# Designing a minibinder for a DUF424 family protein

The target is a DUF424 family protein from a Thermoplasmata archaeon.

Target sequence: MAAADGIVMRVHRVRAEIVVAACDAELVGRELPIGPGHATKVSPQFYGERQVSLEEFLWALEQATSANLLGPRVLRAAEEAGYVGAGGSGTLGGVPHAMIFSMSH

Starting binder: PPPPARIEVFPDGPDRLLIHVSADPDRPFDGIVFRLRVGGEPSDAEKRAYRRRFVAALAAWEAAQ

A model of the two together, with the target as the first chain:
């Protein structure tokens, strides 16, 4: 049931900001390249460990001031809902990654 | 006292940077990645907005530790 959505998410509330960190669930804990001889771990402390429904994810994005999204599933869902990356988009080792700032929603 | 955050910056094509922030220097890959648009010719308003968002993301990452 949750596997069909396959999204993990954590909402970070810092100062006046609401930051949604979300990624495709299968990516959590994976090491991805970020530069020559450098890698980063997809952090469960940042992206979360709890799977959420697509509806919960999109509701969180609606209330967010910014988002950090990793993976083809979360990025496709955000794009289809009308969110676009303002801080930059690209890949980490072929995995889609984007920053979204709510002022461009 | 807690060790200082380690910040590493990588190019990401002609108009972006990847910024990796780790809170633990003994685990340099255990951090978060931010991406900023800095190349091309961003407006002054875009530059200020990107900087504010980078600071907020860094603060959010610290709060998540």
């Amino acid at each position: 049931m949750a596997a069909a959505d396959g999204i993990v998410m954590r909402v970070h509330r810092v100062r006046a900001e609401i930051v949604v960190a979300a990624c495709d669930a299968e990516l959590v804990g994976r090491e991805l390249p970020i530069g020559p001889g450098h890698a980063t771990k997809v952090s469960p402390q940042f992206y979360g460990e709890r799977q959420v429904s697509l509806e919960e994810f999109l509701w969180a994005l609606e209330q967010a001031t910014s988002a950090n999204l990793l993976g083809p599933r979360v990025l496709r869902a955000a794009e289809e809902a009308g969110y676009v990356g303002a801080g930059g988009s690209g890949t980490l080792g072929g995995v889609p990654h984007a920053m979204i700032f709510s002022m461009s929603h | 006292p807690p060790p200082p955050a380690r910040i590493e910056v990588f190019p990401d094509g002609p108009d972006r940077l990847l910024i990796h922030v780790s809170a633990d220097p003994d685990r340099p890959f255990d951090g978060i990645v931010f991406r900023l648009r800095v190349g091309g010719e961003p407006s002054d308003a875009e530059k200020r907005a990107y900087r504010r968002r980078f600071v907020a993301a860094l603060a959010a990452w610290e709060a998540a530790q």

All structures and outcomes here were computed, with none measured in an experiment.

## The third strand and the helix

The first candidate changed the binder's arginine 35 to lysine. This third-strand arginine lay along the target's Gly88 to Gly90 and hydrogen-bonded to His97 and the Thr91 backbone. Computed binding went down, so the starting design remained the reference. No reliable pose emerged, but lysine probably could not reproduce the hydrogen bonding of arginine's broad, flat tip.

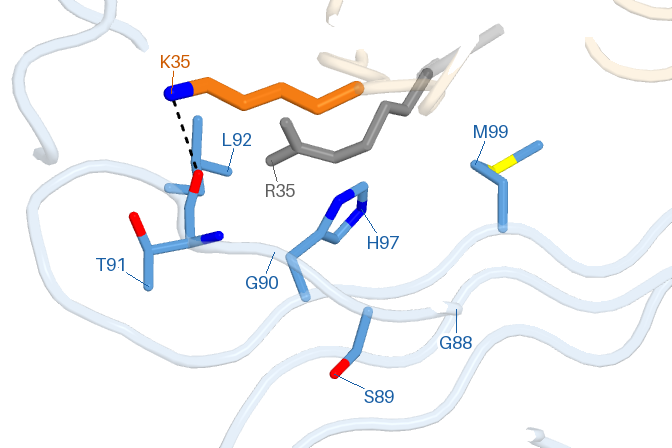
Arginine 35 to lysine near the target's Thr91 and His97, with the old side chain gray, the new one orange and target residues blue. Only one of the repeated predictions is pictured each time, with dashes for its possible hydrogen bonds; a bond that most other predictions lack is treated as absent in the text.

Next came arginine 53 to alanine, at a helix position that made a salt bridge to the target's Glu17 and packed against its Phe101. The calculation favored this candidate, which became the reference. Ala53 had no consistent contact, while the binder's Phe29 gained one with the target's Ala39. Removing a long side chain may have let the binder settle more comfortably.

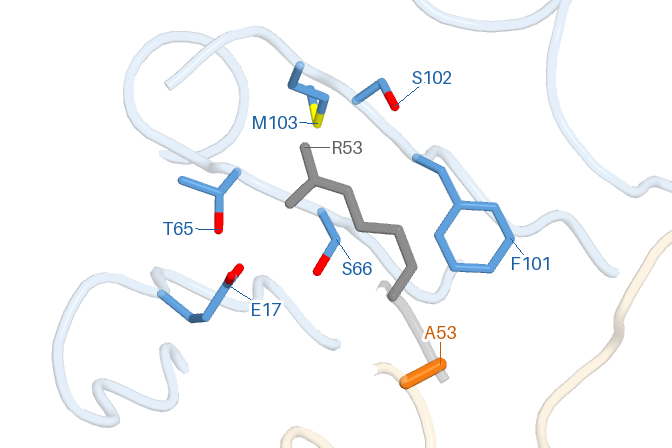
Arginine 53 to alanine, with the target's Glu17 and Phe101.

## The sheet and its surroundings

One candidate combined phenylalanine 10 to histidine, alanine 56 to glutamine and alanine 64 to isoleucine. First-strand Phe10 rested on the target's Ile34, Gly35 and His38, while the helix alanines grazed its Val14 and Gln45, respectively. Predicted affinity fell sharply, and no dependable pose formed. A more polar ring at 10 or crowding along the helix could be responsible.

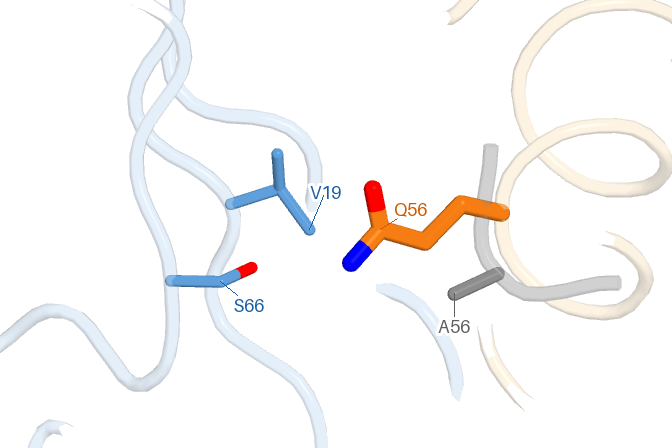
Alanine 56 to glutamine, overlaid on the earlier pose, near the target's Val19 and Ser66.

Glutamate 8 to aspartate came with two second-strand mutations, arginine 16 to histidine and leucine 18 to valine. The original residues had brushed the target's His38, hydrogen-bonded to its Ser89 backbone and packed on its Leu92, respectively. The candidate underperformed in silico and was dropped. Its pose was uncertain, though the shorter side chains may have struggled to reach their partners.

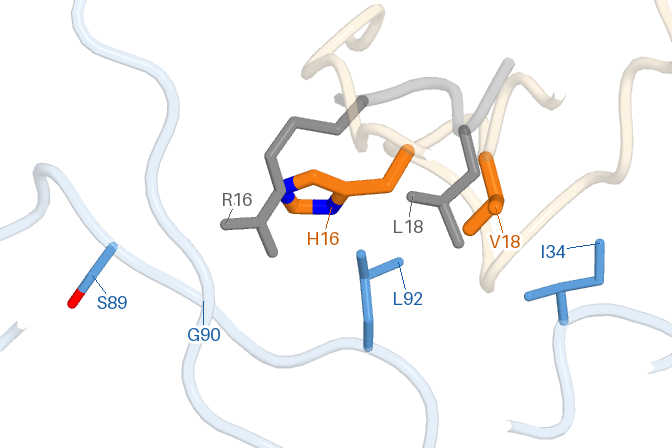
Leucine 18 to valine and arginine 16 to histidine, near the target's Ser89 and Leu92.

Isoleucine 32 to lysine altered a third-strand residue that sat against the target's Phe46. It was strongly disfavored by the calculation and gave no trustworthy pose. Pressing a charge against a greasy ring was the likely cost.

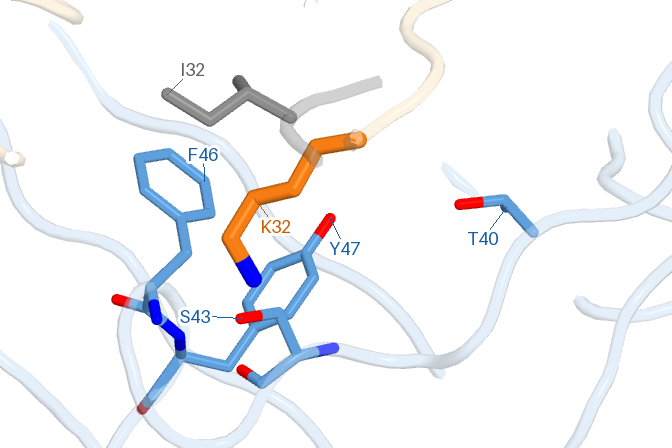
Isoleucine 32 to lysine, overlaid on the earlier pose, near the target's Phe46.

Phenylalanine 10 to tyrosine added a hydroxyl to the ring covering the target's Ile34, Gly35 and His38. Predicted affinity was essentially unchanged, so the reference stood. Tyr10 traded His38 for neighboring Pro36, and the binder's Phe29 lost its Ala39 contact. Either ring seemed able to cover this patch.

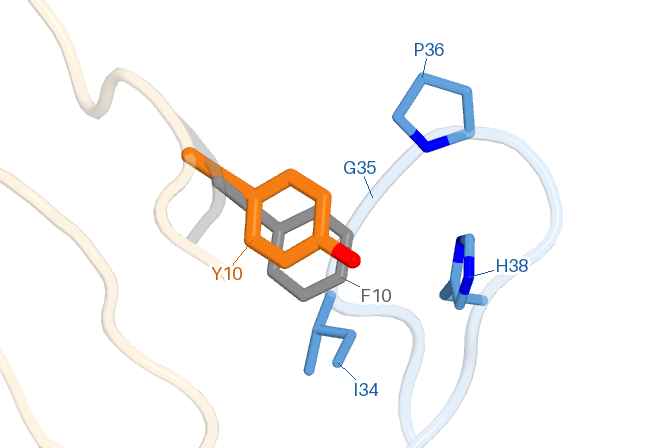
Tyrosine in place of phenylalanine 10, beside the target's Ile34, Gly35, Pro36 and His38.

## The helix, strands and loops

Phenylalanine 54 to isoleucine changed a helix residue with no lasting target contact. Computed binding rose substantially, making this the reference. Ile54 also stayed clear of the target, but the binder's Ala57 now packed on the target's Phe46. The benefit was presumably indirect, perhaps through a shift in how the helix sat.

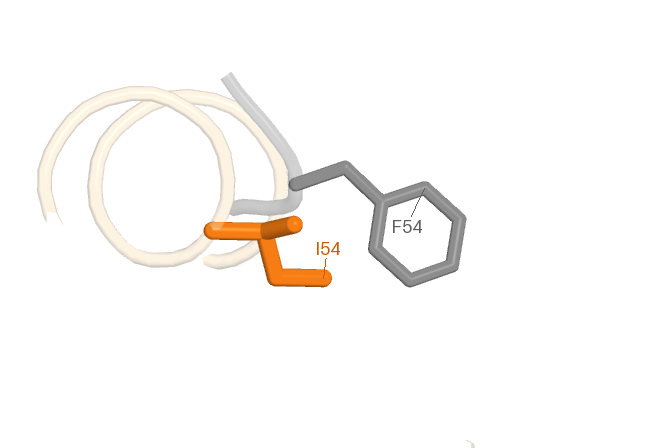
Phenylalanine 54 to isoleucine, with no target residue near enough to draw.

The next candidate carried glutamate 8 to aspartate, isoleucine 32 to alanine and alanine 49 to valine. Glu8 hydrogen-bonded to the target's His38, Ile32 packed on its Phe46, and helix residue Ala49 skimmed its Phe101 to Met103. The set was predicted to impair binding severely. Asp8 lost His38, although Ala32 still touched Phe46, Val49 met Phe101 and new contacts appeared elsewhere. The lost bond and reduced hydrophobic bulk at 32 are both plausible causes.

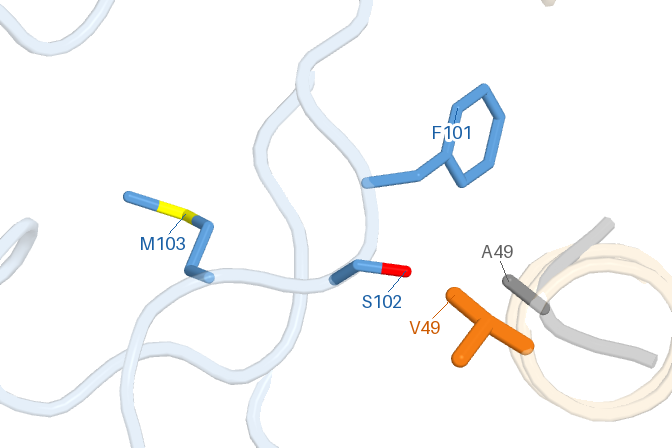
Alanine 49 to valine, with the target's Phe101, Ser102 and Met103.

Phenylalanine 10 to glutamine was joined by arginine 16 to tyrosine and proline 28 to tryptophan. Phe10 covered the target's Ile34 patch, Arg16 bonded to its Gly87 and Ser89 backbones, and loop residue Pro28 grazed its Ala39. This candidate underperformed badly in silico, without a credible pose. Losing the ring at 10 may have mattered, but no mutation could be singled out.

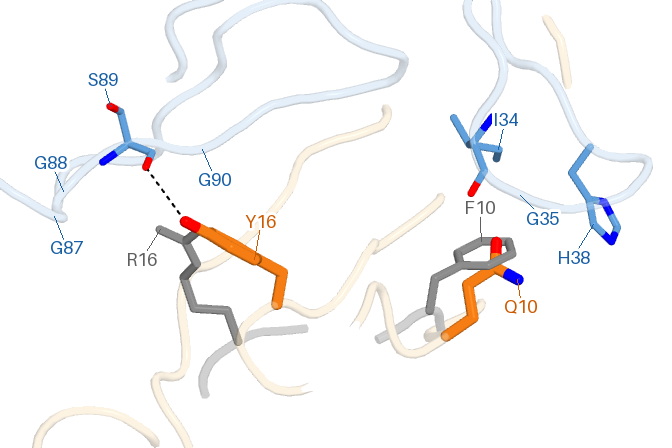
Arginine 16 to tyrosine and phenylalanine 10 to glutamine, near the target's Ser89, Ile34 and His38.

Phenylalanine 29 to threonine, serine 43 to threonine and lysine 47 to tryptophan followed. Only loop residue Phe29 had engaged the target, packing on Ala39 and bonding through its backbone to Thr40 and Lys41. Predicted affinity increased, and the reference took on all three. Thr29 kept the Lys41 backbone pairing, packed on the target's Glu31, Ala39 and Thr40, and hydrogen-bonded to Glu31. A small polar residue may suit this edge, though the other two mutations, still out of contact, could have contributed.

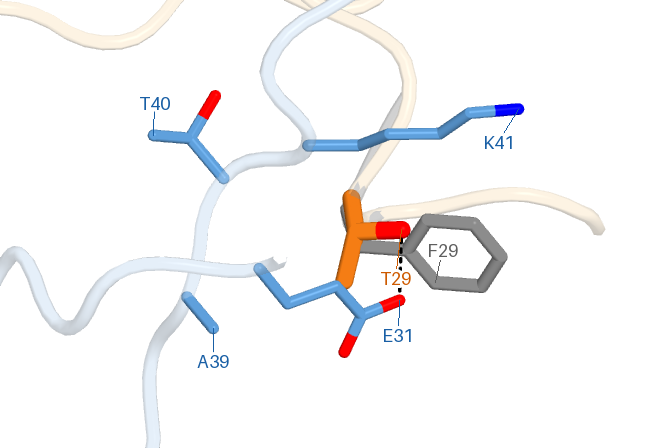
Phenylalanine 29 to threonine, with the target's Glu31, Ala39, Thr40 and Lys41.

Another candidate brought together arginine 16 to lysine, arginine 37 to proline and alanine 45 to asparagine. Arg16 bonded to the target's Gly87 and Ser89 backbones, while third-strand Arg37 and helix residue Ala45 only skirted its Gly87 and Met103, respectively. The trio outperformed the reference in silico and replaced it. Lys16 retained the Gly87 bond, Pro37 packed on the target's Phe101, and Asn45 made no stable contact. Proline against an aromatic ring may have offset the helix's lost packing on Met103, but it was never tested alone.

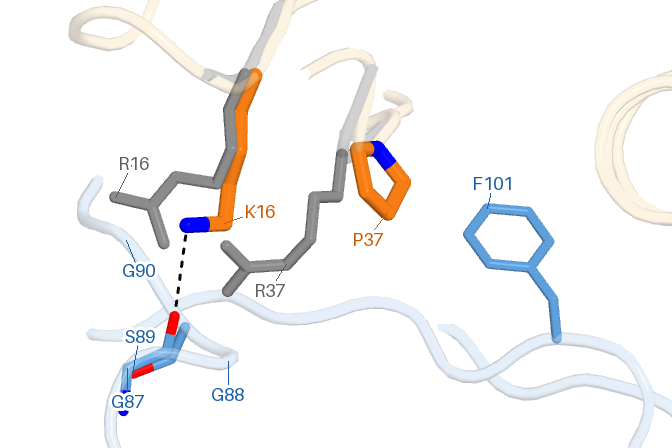
Arginine 16 to lysine and arginine 37 to proline, with the target's Gly87, Ser89 and Phe101.

## Around the target's Leu92 and Phe46

Valine 33 to serine changed a third-strand residue that packed on the target's Thr40 and Leu92 and bonded through its backbone to Asn68. Computed binding dropped steeply. Ser33 kept that bond and added one to Thr40, but gave up the packing. Hydrophobic filling apparently mattered more than an extra hydrogen bond.

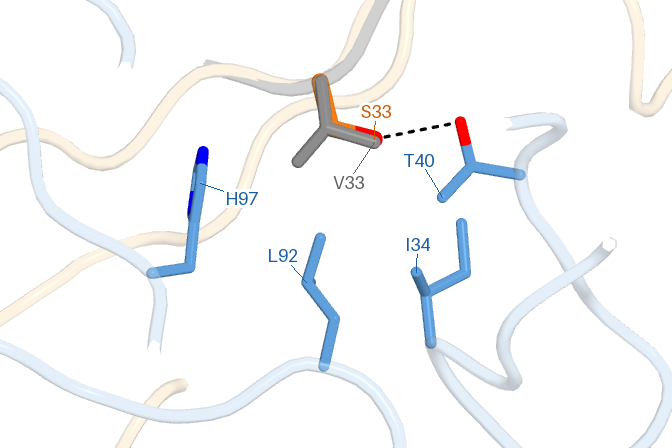
Valine 33 to serine, with the target's Ile34, Thr40, Leu92 and His97.

Alanine 57 to tyrosine enlarged the helix residue facing the target's Phe46. The calculation heavily disfavored it. Tyr57 touched the target's Val19, Phe46, Asn68 and Met99 and bonded to its Ala67 backbone, yet the binder's Glu8 lost hold of His38. The ring may have wedged the partners out of alignment.

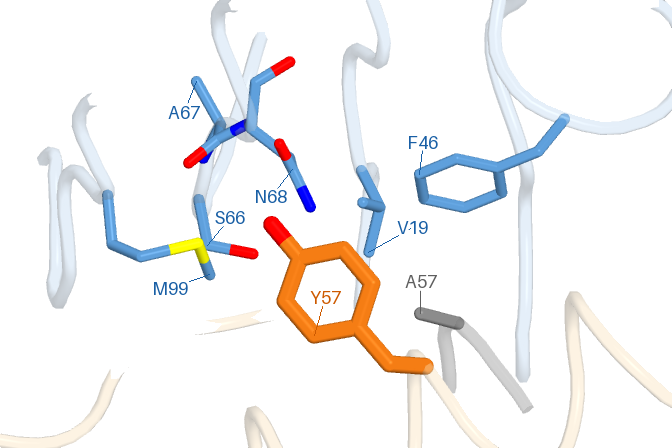
Alanine 57 to tyrosine, among the target's Val19, Phe46, Ala67, Asn68 and Met99.

Alanine 57 to lysine placed a flexible, charged chain at the same spot beside the target's Phe46. Predicted affinity decreased greatly. Lys57 found no steady partner, and the binder lost packing on the target's His38, Phe101 and Glu17. Together with tyrosine, this suggested room for only a small residue.

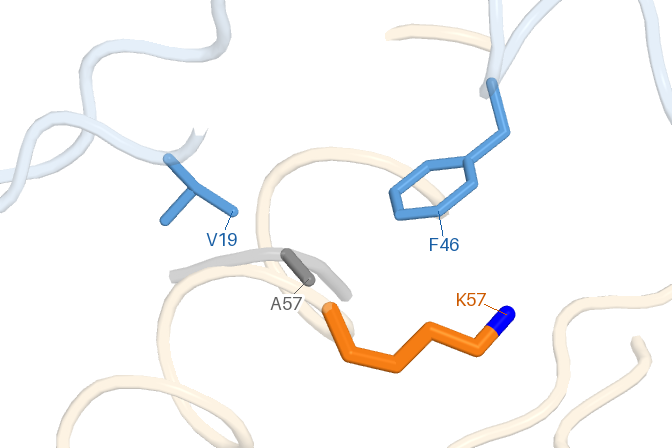
Alanine 57 to lysine, near the target's Val19 and Phe46.

## Along the target's last strand

Alanine 49 to methionine lengthened a helix residue that lightly touched the target's Phe101 and Ser102. Computed binding held about level, and the reference was kept. Met49 packed on Ser102, probably too peripheral a contact to matter much.

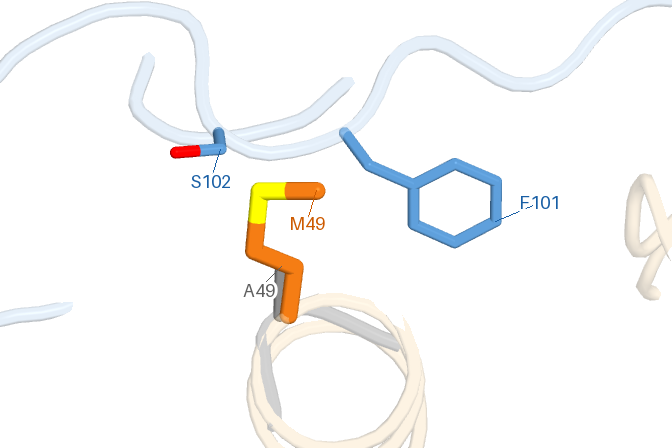
Alanine 49 to methionine, with the target's Phe101 and Ser102.

Leucine 36 to methionine was combined with alanine 49 to arginine and alanine 64 to lysine. Third-strand Leu36 packed on the target's Phe101, Ala49 grazed its Phe101 and Ser102, and Ala64 brushed its Arg10. The combination was predicted to impair binding greatly. Arg49 hydrogen-bonded to Ser102, but the binder's Met36 and Pro37 both left Phe101, and Lys64 sat close to Arg10. Lost packing and charge repulsion could each have contributed.

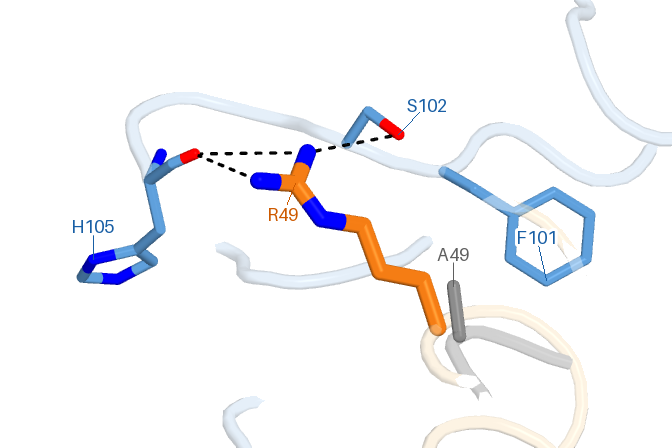
Alanine 49 to arginine, near the target's Phe101, Ser102 and His105.

Threonine 29 to asparagine came with arginine 35 to leucine and tryptophan 61 to tyrosine. Thr29 bonded to the target's Glu31 and Lys41, Arg35 bonded to its Thr91 and His97, and helix residue Trp61 grazed its Ser43, Gln45 and Phe46. The candidate underperformed in silico. Asn29 preserved threonine's contacts, and Tyr61 packed on Ser43 and Phe46. Leu35 touched the target's Ser89 and His97 without hydrogen bonding, a plausible cause given the earlier lysine result, though the binder's Leu18 also lost its packing on Leu92.

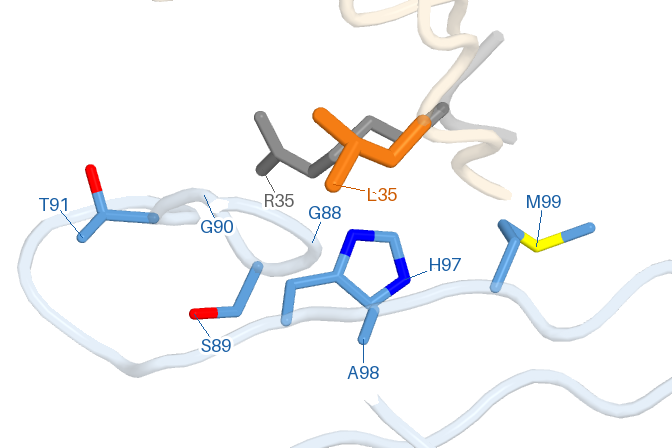
Arginine 35 to leucine, near the target's Ser89, Thr91 and His97.

## What the target wants

The best design was the reference that gained Lys16, Pro37 and Asn45, on top of Thr29, Thr43, Trp47, Ala53 and Ile54. Its predicted binding was far better than the starting design's, with a confidently modelled interface.

Final binder: PPPPARIEVFPDGPDKLLIHVSADPDRPTDGIVFRLPVGGEPTDNEWRAYRRAIVAALAAWEAAQ

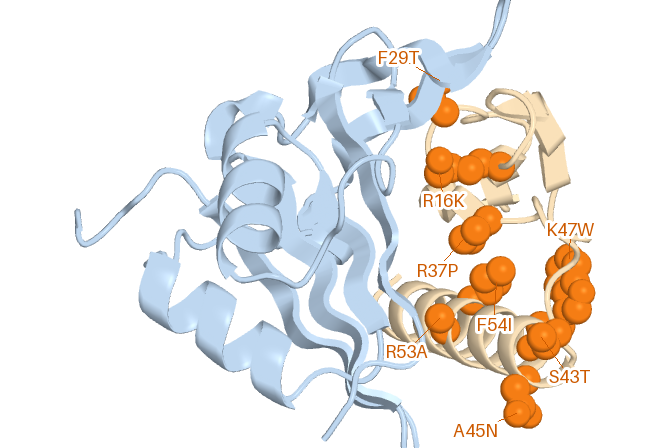
The final complex, with the target pale blue, the binder pale orange and mutated side chains as orange spheres.

The predictions favor a largely hydrophobic third strand: Ile32 against the target's Phe46, Val33 against its Thr40 and Leu92, and Leu36 and Pro37 against its Phe101. Arginine was preferred at binder position 35, bonding to the target's Thr91 and His97. Position 10 accepted phenylalanine or tyrosine over the target's Ile34. The binder's Glu8, Lys16 and Thr29 supplied hydrogen bonds around the edges, although their individual worth was not isolated.

On the binder's helix, the calculations favor alanine at 53 and 57 and isoleucine at 54. They argue against charge at 32, serine at 33, bulk at 57 and, more tentatively, a positive charge near the target's Arg10. Extra contacts alone were a poor guide to predicted affinity.